Student: The target is a ribbon-helix-helix domain-containing protein from Alphaproteobacteria.

Target sequence: MIRKHSVSLHGHRTSFSLEDDFYTELTRIADARDLSLAALIAEIDDARDGEINLSSAIRLFVLAEVKARR

Starting nanobody, numbered sequentially: QVQLVETGGGLVQAGGSLRLSCAASGSTAGIEVTGWFRQAPGKEREFVATIVIVFGKLYYADSVKGRFTISRDNGKNMVYLQMHSLKPEDTAIYYCAASLGLIAKEPRYFNYWGQGTQVTVSS

Structure prediction before any mutation:
């Protein structure tokens, strides 16, 4: 199920949409890194190519993390 | 653990070129950011150039833009720094570094470091 989420990044409210499994995995990664979810998303937002929207950047990040765990 | 080994440093005249190489070995699968920092005598370690691997995003310090090019060979776990138009102020120990996080410019967020290679640019 895809859900809309909101987060404050650099003083601005930003929304993104994620499927539940991606959101769950993103939360797990943030916890493992001792980061708030907002802090991890801010890192992804700062690091992404400007051509990739935030939701897609988050999905790509989660995919890369899951692949690295194998 | 990740091991990083730099090569390619040396003495060069101003205006010259050098290419630095960094070989990564060990458990490299978790690396998110890799690249180069440098430290001149009496100064703090500073950002030079880095790559955010998942996105292919390149960062350069303003002082090196247009003169330095960072690249990565995924198949060989190699990172390169091509340096052109070298200046005496580029004289420093150059460090290869790798991070498990996405912060790309702050040395304190990098988990693995090479021993460094000296670059000396004479006038």
């Amino acid at each position: 199920m895809i859900r809309k989420h909101s987060v404050s990044l650099h003083g601005h409210r930003t929304s993104f949409s994620l499927e539940d499994d991606f959101y769950t995995e993103l939360t797990r990664i943030a916890d493992a890194r001792d980061l708030s979810l907002a802090a991890l998303i801010a890192e992804i937002d700062d690091a992404r190519d400007g051509e990739i929207n935030l939701s897609s950047a988050i999905r790509l990040f989660v995919l890369a993390e899951v692949k690295a765990r194998r | 653990q990740v091991q990083l080994v730099e090569t390619g440093g040396g003495l060069v005249q101003a205006g010259g070129s050098l290419r630095l190489s960094c070989a990564a070995s060990g458990s490299t699968a978790g690396i998110e950011v890799t690249g180069w920092f440098r430290q001149a005598p009496g100064k703090e370690r500073e950002f030079v150039a880095t790559i955010v691997i998942v996105f292919g995003k390149l960062y350069y310090a303003d002082s090196v833009k247009g003169r330095f090019t960072i690249s990565r060979d995924n198949g060989k776990n190699m990172v390169y720094l091509q340096m052109h138009s070298l200046k005496p102020e580029d004289t420093a120990i150059y460090y290869c570094a790798a991070s498990l996080g996405l912060i790309a410019k702050e040395p304190r967020y990098f988990n693995y470091w090479g021993q460094g290679t000296q670059v000396t640019v004479s006038s």

Tutor: All structures here are models, and the binding effects are predicted from them rather than measured.

Student: What happens with phenylalanine in place of the binder's Leu102, in CDR3?

Tutor: Predicted affinity is lower. Leu102 sits against the target's Glu43, Ile44, Ala47 and Phe61, whereas the variant has no reliable binding pose. A rigid ring may fit this largely nonpolar patch poorly, so leucine stays.

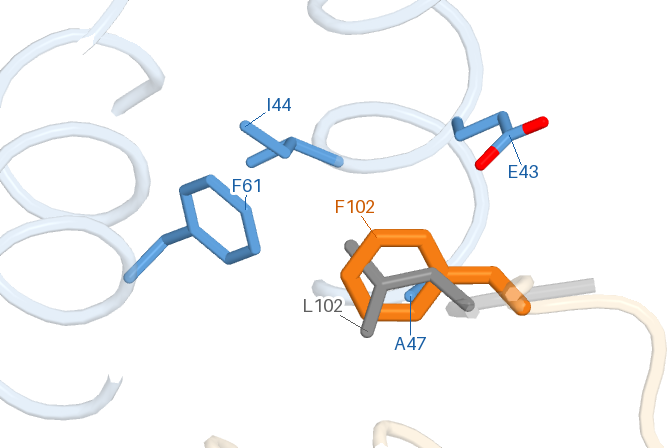
Phenylalanine in place of Leu102 near target Glu43, Ile44, Ala47 and Phe61, with the old side chain gray, the new one orange and target residues blue. In every panel, a dashed line is a polar contact in that particular model; the description keeps to bonds found in a majority of the models.

Student: And arginine in place of Glu32, in CDR1?

Tutor: It is predicted to bind much more tightly. Glutamate forms a salt bridge with target Arg33 but lies near the like-charged Glu65. Arginine reverses this, pairing with Glu65 while lying near Arg33, and also hydrogen-bonds to the target's Ala64 backbone. The binder's Lys57 gains a hydrogen bond to the target's Asp46 backbone too. These gains apparently outweigh the new repulsion, and this becomes the parent sequence.

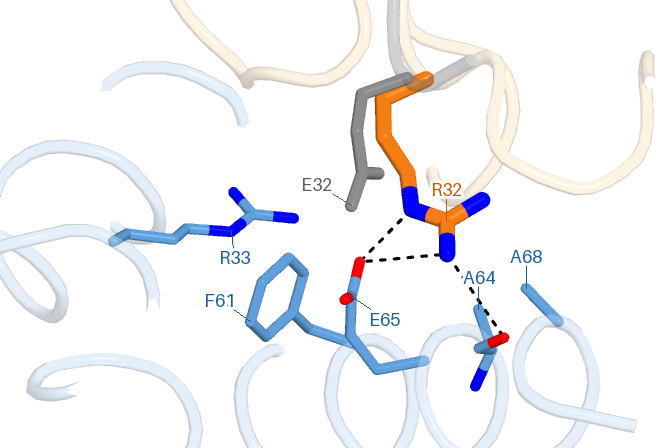
Arginine in place of Glu32, with target Arg33, Ala64 and Glu65.

Student: What about arginine in place of Tyr59, glutamine in place of Leu100 and tyrosine in place of Leu102?

Tutor: That variant comes out far behind in the prediction. In the parent, Tyr59 in CDR2 hydrogen-bonds to the target's Asp46 backbone, and the backbone of Leu100 in CDR3 bonds to target Arg33. The variant's placement is uncertain. Another ring at 102 is suspect, but the changes cannot be separated.

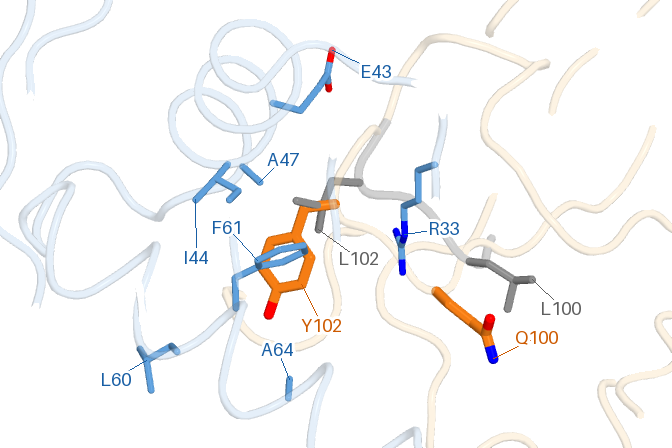
Tyrosine in place of Leu102 and glutamine in place of Leu100, with target Arg33, Ile44 and Phe61.

Student: How does tryptophan in place of Phe55, in CDR2, fare?

Tutor: Predicted affinity decreases sharply. Phe55 nestles among the target's Ile44, Ala47, Arg48, Ile52 and Ala57. Tryptophan yields no dependable pose, perhaps because its larger ring system does not fit there.

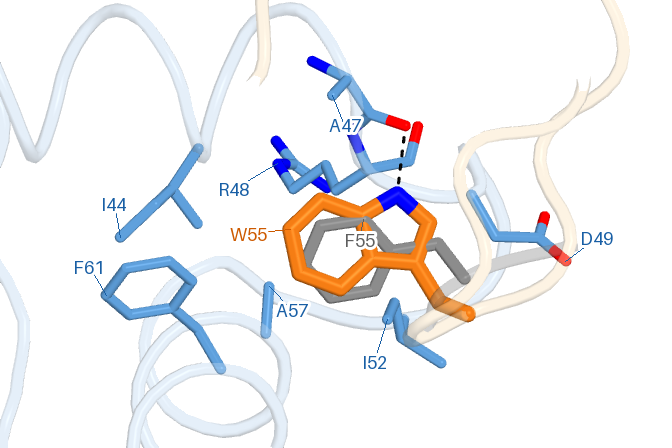
Tryptophan in place of Phe55, with target Ile44, Ala47, Arg48, Ile52 and Ala57.

Student: Suppose we put aspartate in place of Val54 and arginine in place of Ile103?

Tutor: The pair is predicted to be very damaging, and the model cannot settle on a complex. Val54 in CDR2 rests on target Leu60, and Ile103 in CDR3 on target Glu43. A charge against leucine could be costly, though neither change is isolated.

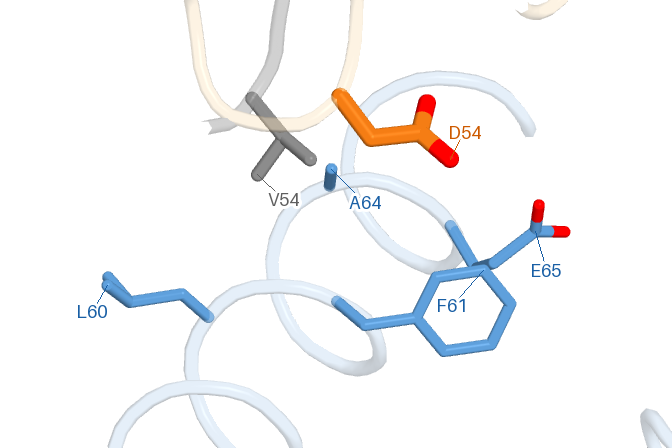
Aspartate in place of Val54, near target Leu60 and Phe61.

Student: And just alanine in place of Ile103?

Tutor: It is predicted to bind far more weakly, with no convincing pose. Alanine is probably too short to reproduce isoleucine's packing against target Glu43.

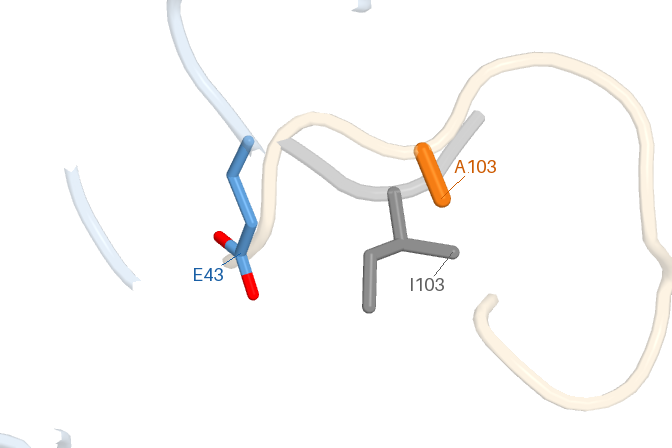
Alanine in place of Ile103, beside target Glu43.

Student: What of leucine in place of Val54 with tryptophan in place of Lys57, both in CDR2?

Tutor: Predicted affinity is much lower. The parent's contacts here are with target Leu60 and the Asp46 backbone, and the variant cannot be placed reliably. Either bulkier residue might crowd the interface.

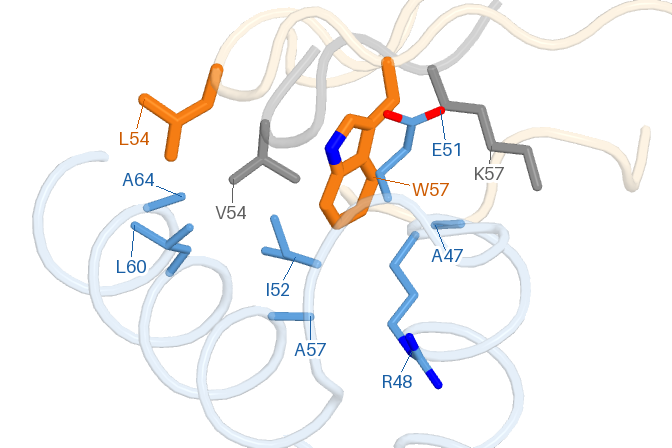
Tryptophan in place of Lys57 and leucine in place of Val54, with target Ala47, Arg48 and Leu60.

Student: How about histidine in place of Gly30, phenylalanine in place of Tyr59 and glutamine in place of Leu102?

Tutor: This falls far behind in the prediction, without a trustworthy pose. Gly30 in CDR1 only grazes target Ala68. Phenylalanine lacks the hydroxyl Tyr59 can offer to target Asp46, and glutamine makes position 102 polar; either could matter.

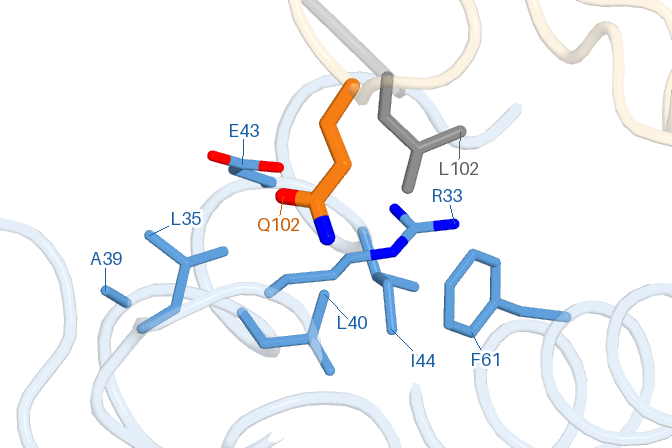
Glutamine in place of Leu102, overlaid on the parent's pose near target Glu43, Ile44 and Phe61.

Student: What about phenylalanine in place of Leu100 and arginine in place of Ile103?

Tutor: Predicted affinity increases. Phe100 keeps the backbone hydrogen bond to target Arg33, while Arg103 preserves the packing on target Glu43 and adds a salt bridge to it. That charge pairing is a plausible cause, though not isolated, and it casts more suspicion on Asp54 in the earlier pair. Both changes enter the parent sequence.

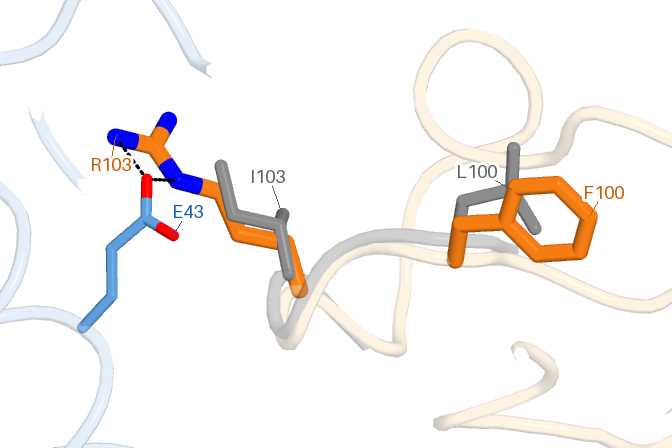
Arginine in place of Ile103 and phenylalanine in place of Leu100, with target Glu43.

Student: And arginine in place of Gly30?

Tutor: The change is predicted to be advantageous and is carried forward. Like glycine, arginine merely brushes target Ala68, so the contacts do not explain the gain.

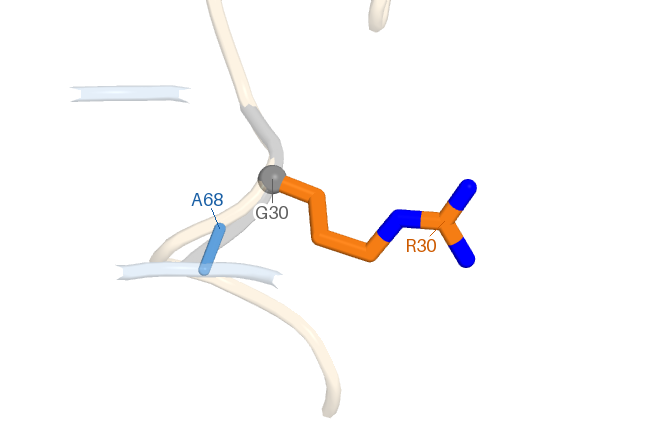
Arginine in place of Gly30, near target Ala68.

Student: What happens with glycine in place of Phe100 and tyrosine in place of Leu102?

Tutor: Predicted affinity drops steeply, and no clear pose emerges. Glycine could loosen the backbone that bonds to target Arg33, while tyrosine again puts a ring where leucine fits.

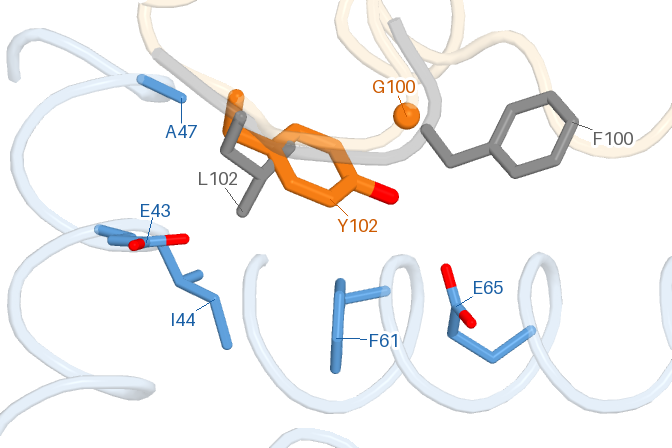
Tyrosine in place of Leu102 and glycine in place of Phe100, with target Glu43, Ile44, Ala47 and Phe61.

Student: And valine in place of Phe55 with methionine in place of Lys57?

Tutor: The variant is predicted to bind much more weakly, and its position is unresolved. Valine may underfill the site around target Ile44 and Ile52, and methionine cannot donate lysine's hydrogen bond to target Asp46.

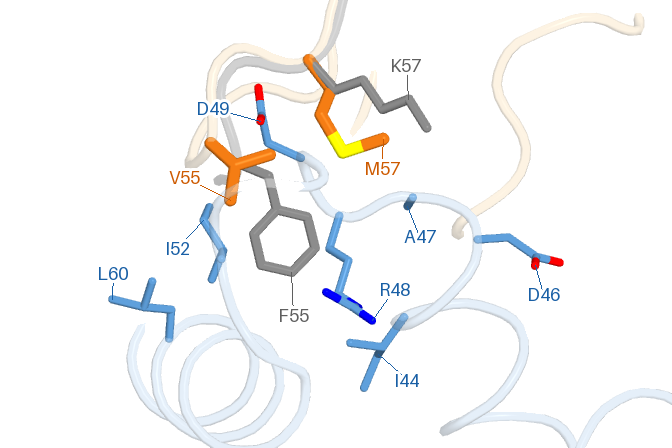
Valine in place of Phe55 and methionine in place of Lys57, overlaid on the parent's pose near target Ile44, Asp46 and Ile52.

Student: What about isoleucine in place of Thr28, leucine in place of Ala29 and arginine in place of Lys57?

Tutor: Together they come out ahead in the prediction, giving a new parent sequence. In CDR1, position 28 makes no consistent target contact either way, and Leu29 rests on target Ala68 as alanine does. Arg57 hydrogen-bonds to the target backbone at Arg48 as well as Asp46. Any of these changes could contribute.

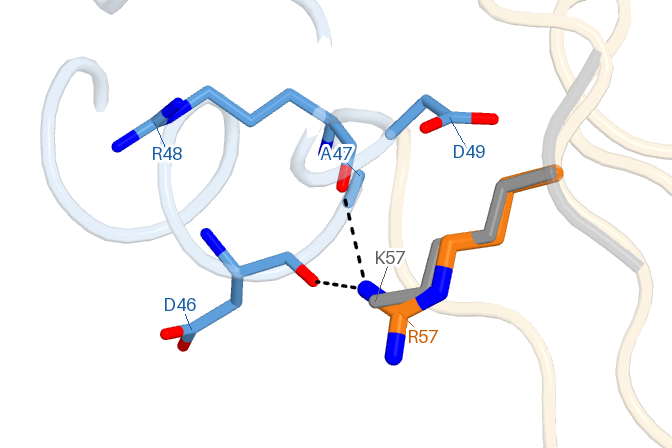
Arginine in place of Lys57, with target Asp46 and Arg48.

Student: How about isoleucine in place of Leu29, tryptophan in place of Arg32 and isoleucine in place of Val54?

Tutor: Predicted affinity is far lower. Ile29 still meets target Ala68, which the binder's Arg30 now also leans on, and position 54 shifts from target Leu60 to Phe61. Trp32 lies against target Ala64 and Glu65 but loses arginine's hydrogen bond and salt bridge, which I suspect matters most.

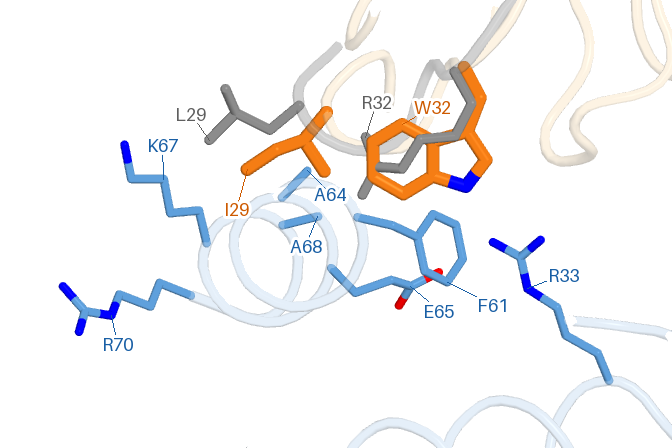
Tryptophan in place of Arg32 and isoleucine in place of Leu29, with target Ala64, Glu65 and Ala68.

Student: And asparagine in place of Arg32, leucine in place of Tyr59 and valine in place of Leu102?

Tutor: The combination is predicted to be severely damaging, with no credible pose. Asparagine cannot form a salt bridge with target Glu65, leucine has no hydroxyl for target Asp46, and valine has less reach toward target Phe61. Their shares of the loss are unknown.

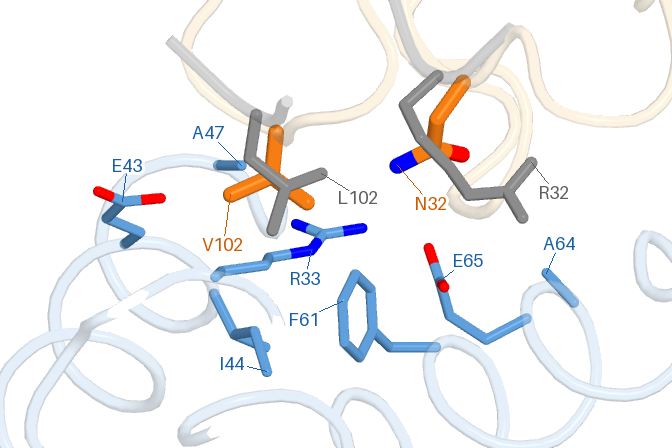
Valine in place of Leu102 and asparagine in place of Arg32, with target Ile44, Phe61 and Glu65.

Student: What does glutamine in place of Phe55 do?

Tutor: Predicted affinity decreases greatly, and the pose is uncertain. A flexible, polar amide is probably a poor substitute for a ring among the target's Ile44, Ile52 and Ala57.

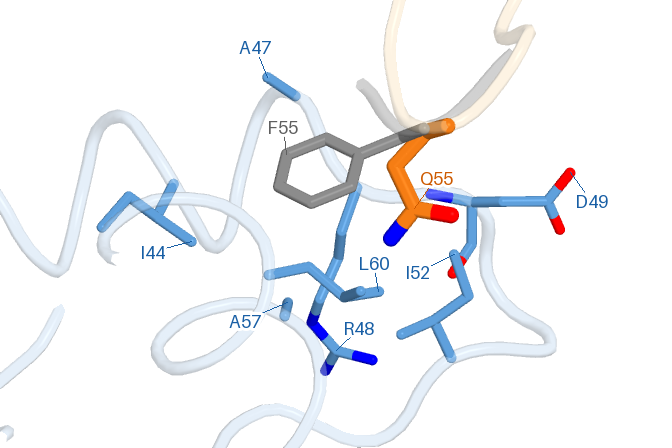
Glutamine in place of Phe55, overlaid on the parent's pose near target Ile44, Ile52 and Ala57.

Student: What of lysine in place of Arg30, tyrosine in place of Phe100 and lysine in place of Leu102?

Tutor: This ends up far behind in the prediction, with no dependable placement. The first two changes are conservative, at residues that skim target Ala68 and bond to target Arg33. A charge at 102, beside target Ile44 and Phe61, seems the likelier problem.

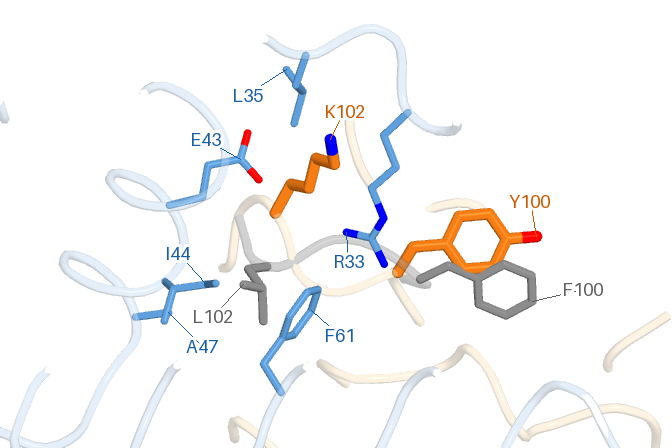
Lysine in place of Leu102 and tyrosine in place of Phe100, overlaid on the parent's pose near target Arg33, Ile44 and Phe61.

Student: And asparagine in place of Leu29 with isoleucine in place of Leu102?

Tutor: It is predicted to bind far more weakly, again without a reliable pose. Asparagine makes the contact with target Ala68 polar, and isoleucine branches closer to the backbone than leucine, which might spoil the fit at 102.

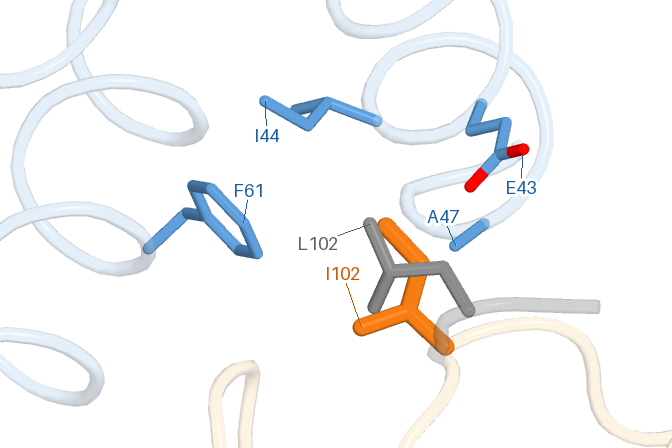
Isoleucine in place of Leu102, with target Glu43, Ile44, Ala47 and Phe61.

Student: What about threonine in place of Arg57?

Tutor: The change is predicted to be tolerated, leaving affinity about the same. Threonine hydrogen-bonds to the target backbone at Ala47 and Asp49 instead of Asp46 and Arg48, suggesting that positive charge is not essential here. The parent keeps arginine.

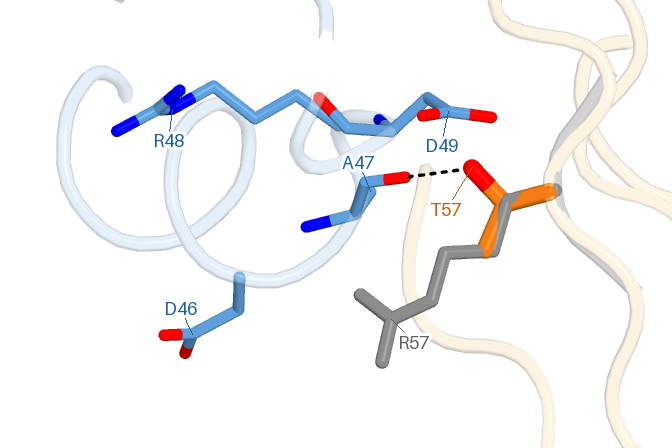
Threonine in place of Arg57, with target Asp46, Ala47, Arg48 and Asp49.

Student: Which design is best overall?

Tutor: The one carrying Ile28, Leu29, Arg30, Arg32, Arg57, Phe100 and Arg103. It has a confidently modelled interface and is predicted to bind far more tightly than the starting nanobody.

Its sequence is: QVQLVETGGGLVQAGGSLRLSCAASGSILRIRVTGWFRQAPGKEREFVATIVIVFGRLYYADSVKGRFTISRDNGKNMVYLQMHSLKPEDTAIYYCAASFGLRAKEPRYFNYWGQGTQVTVSS

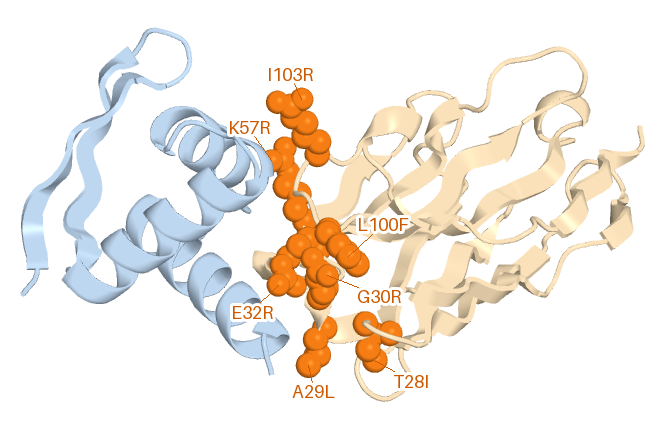
The final complex, with the target pale blue, the binder pale orange and side chains that differ from the start as orange spheres.

Student: So what does this target want from a binder?

Tutor: The predictions favor a nonpolar center with polar contacts around it. The binder's Phe55 and Leu102 cover the target surface around Ile44 and Ala47, supported by Val52 on Ala47, Val54 on Leu60 and Leu29 on Ala68. Arginine at 32 pairs with target Glu65 and brings the largest predicted gain, while arginine at 103 pairs with target Glu43. Tyr59 and a hydrogen-bond donor at 57 engage the target backbone from Asp46 to Asp49, and the backbone at 100 bonds to target Arg33. Arginine at 30 is also favored, for unclear reasons.

The predictions argue against replacing Phe55 or Leu102, shortening 103 to alanine, or giving up the positive charge at 32. Every variant altering Val54 or Tyr59 also falls behind, though always alongside other changes.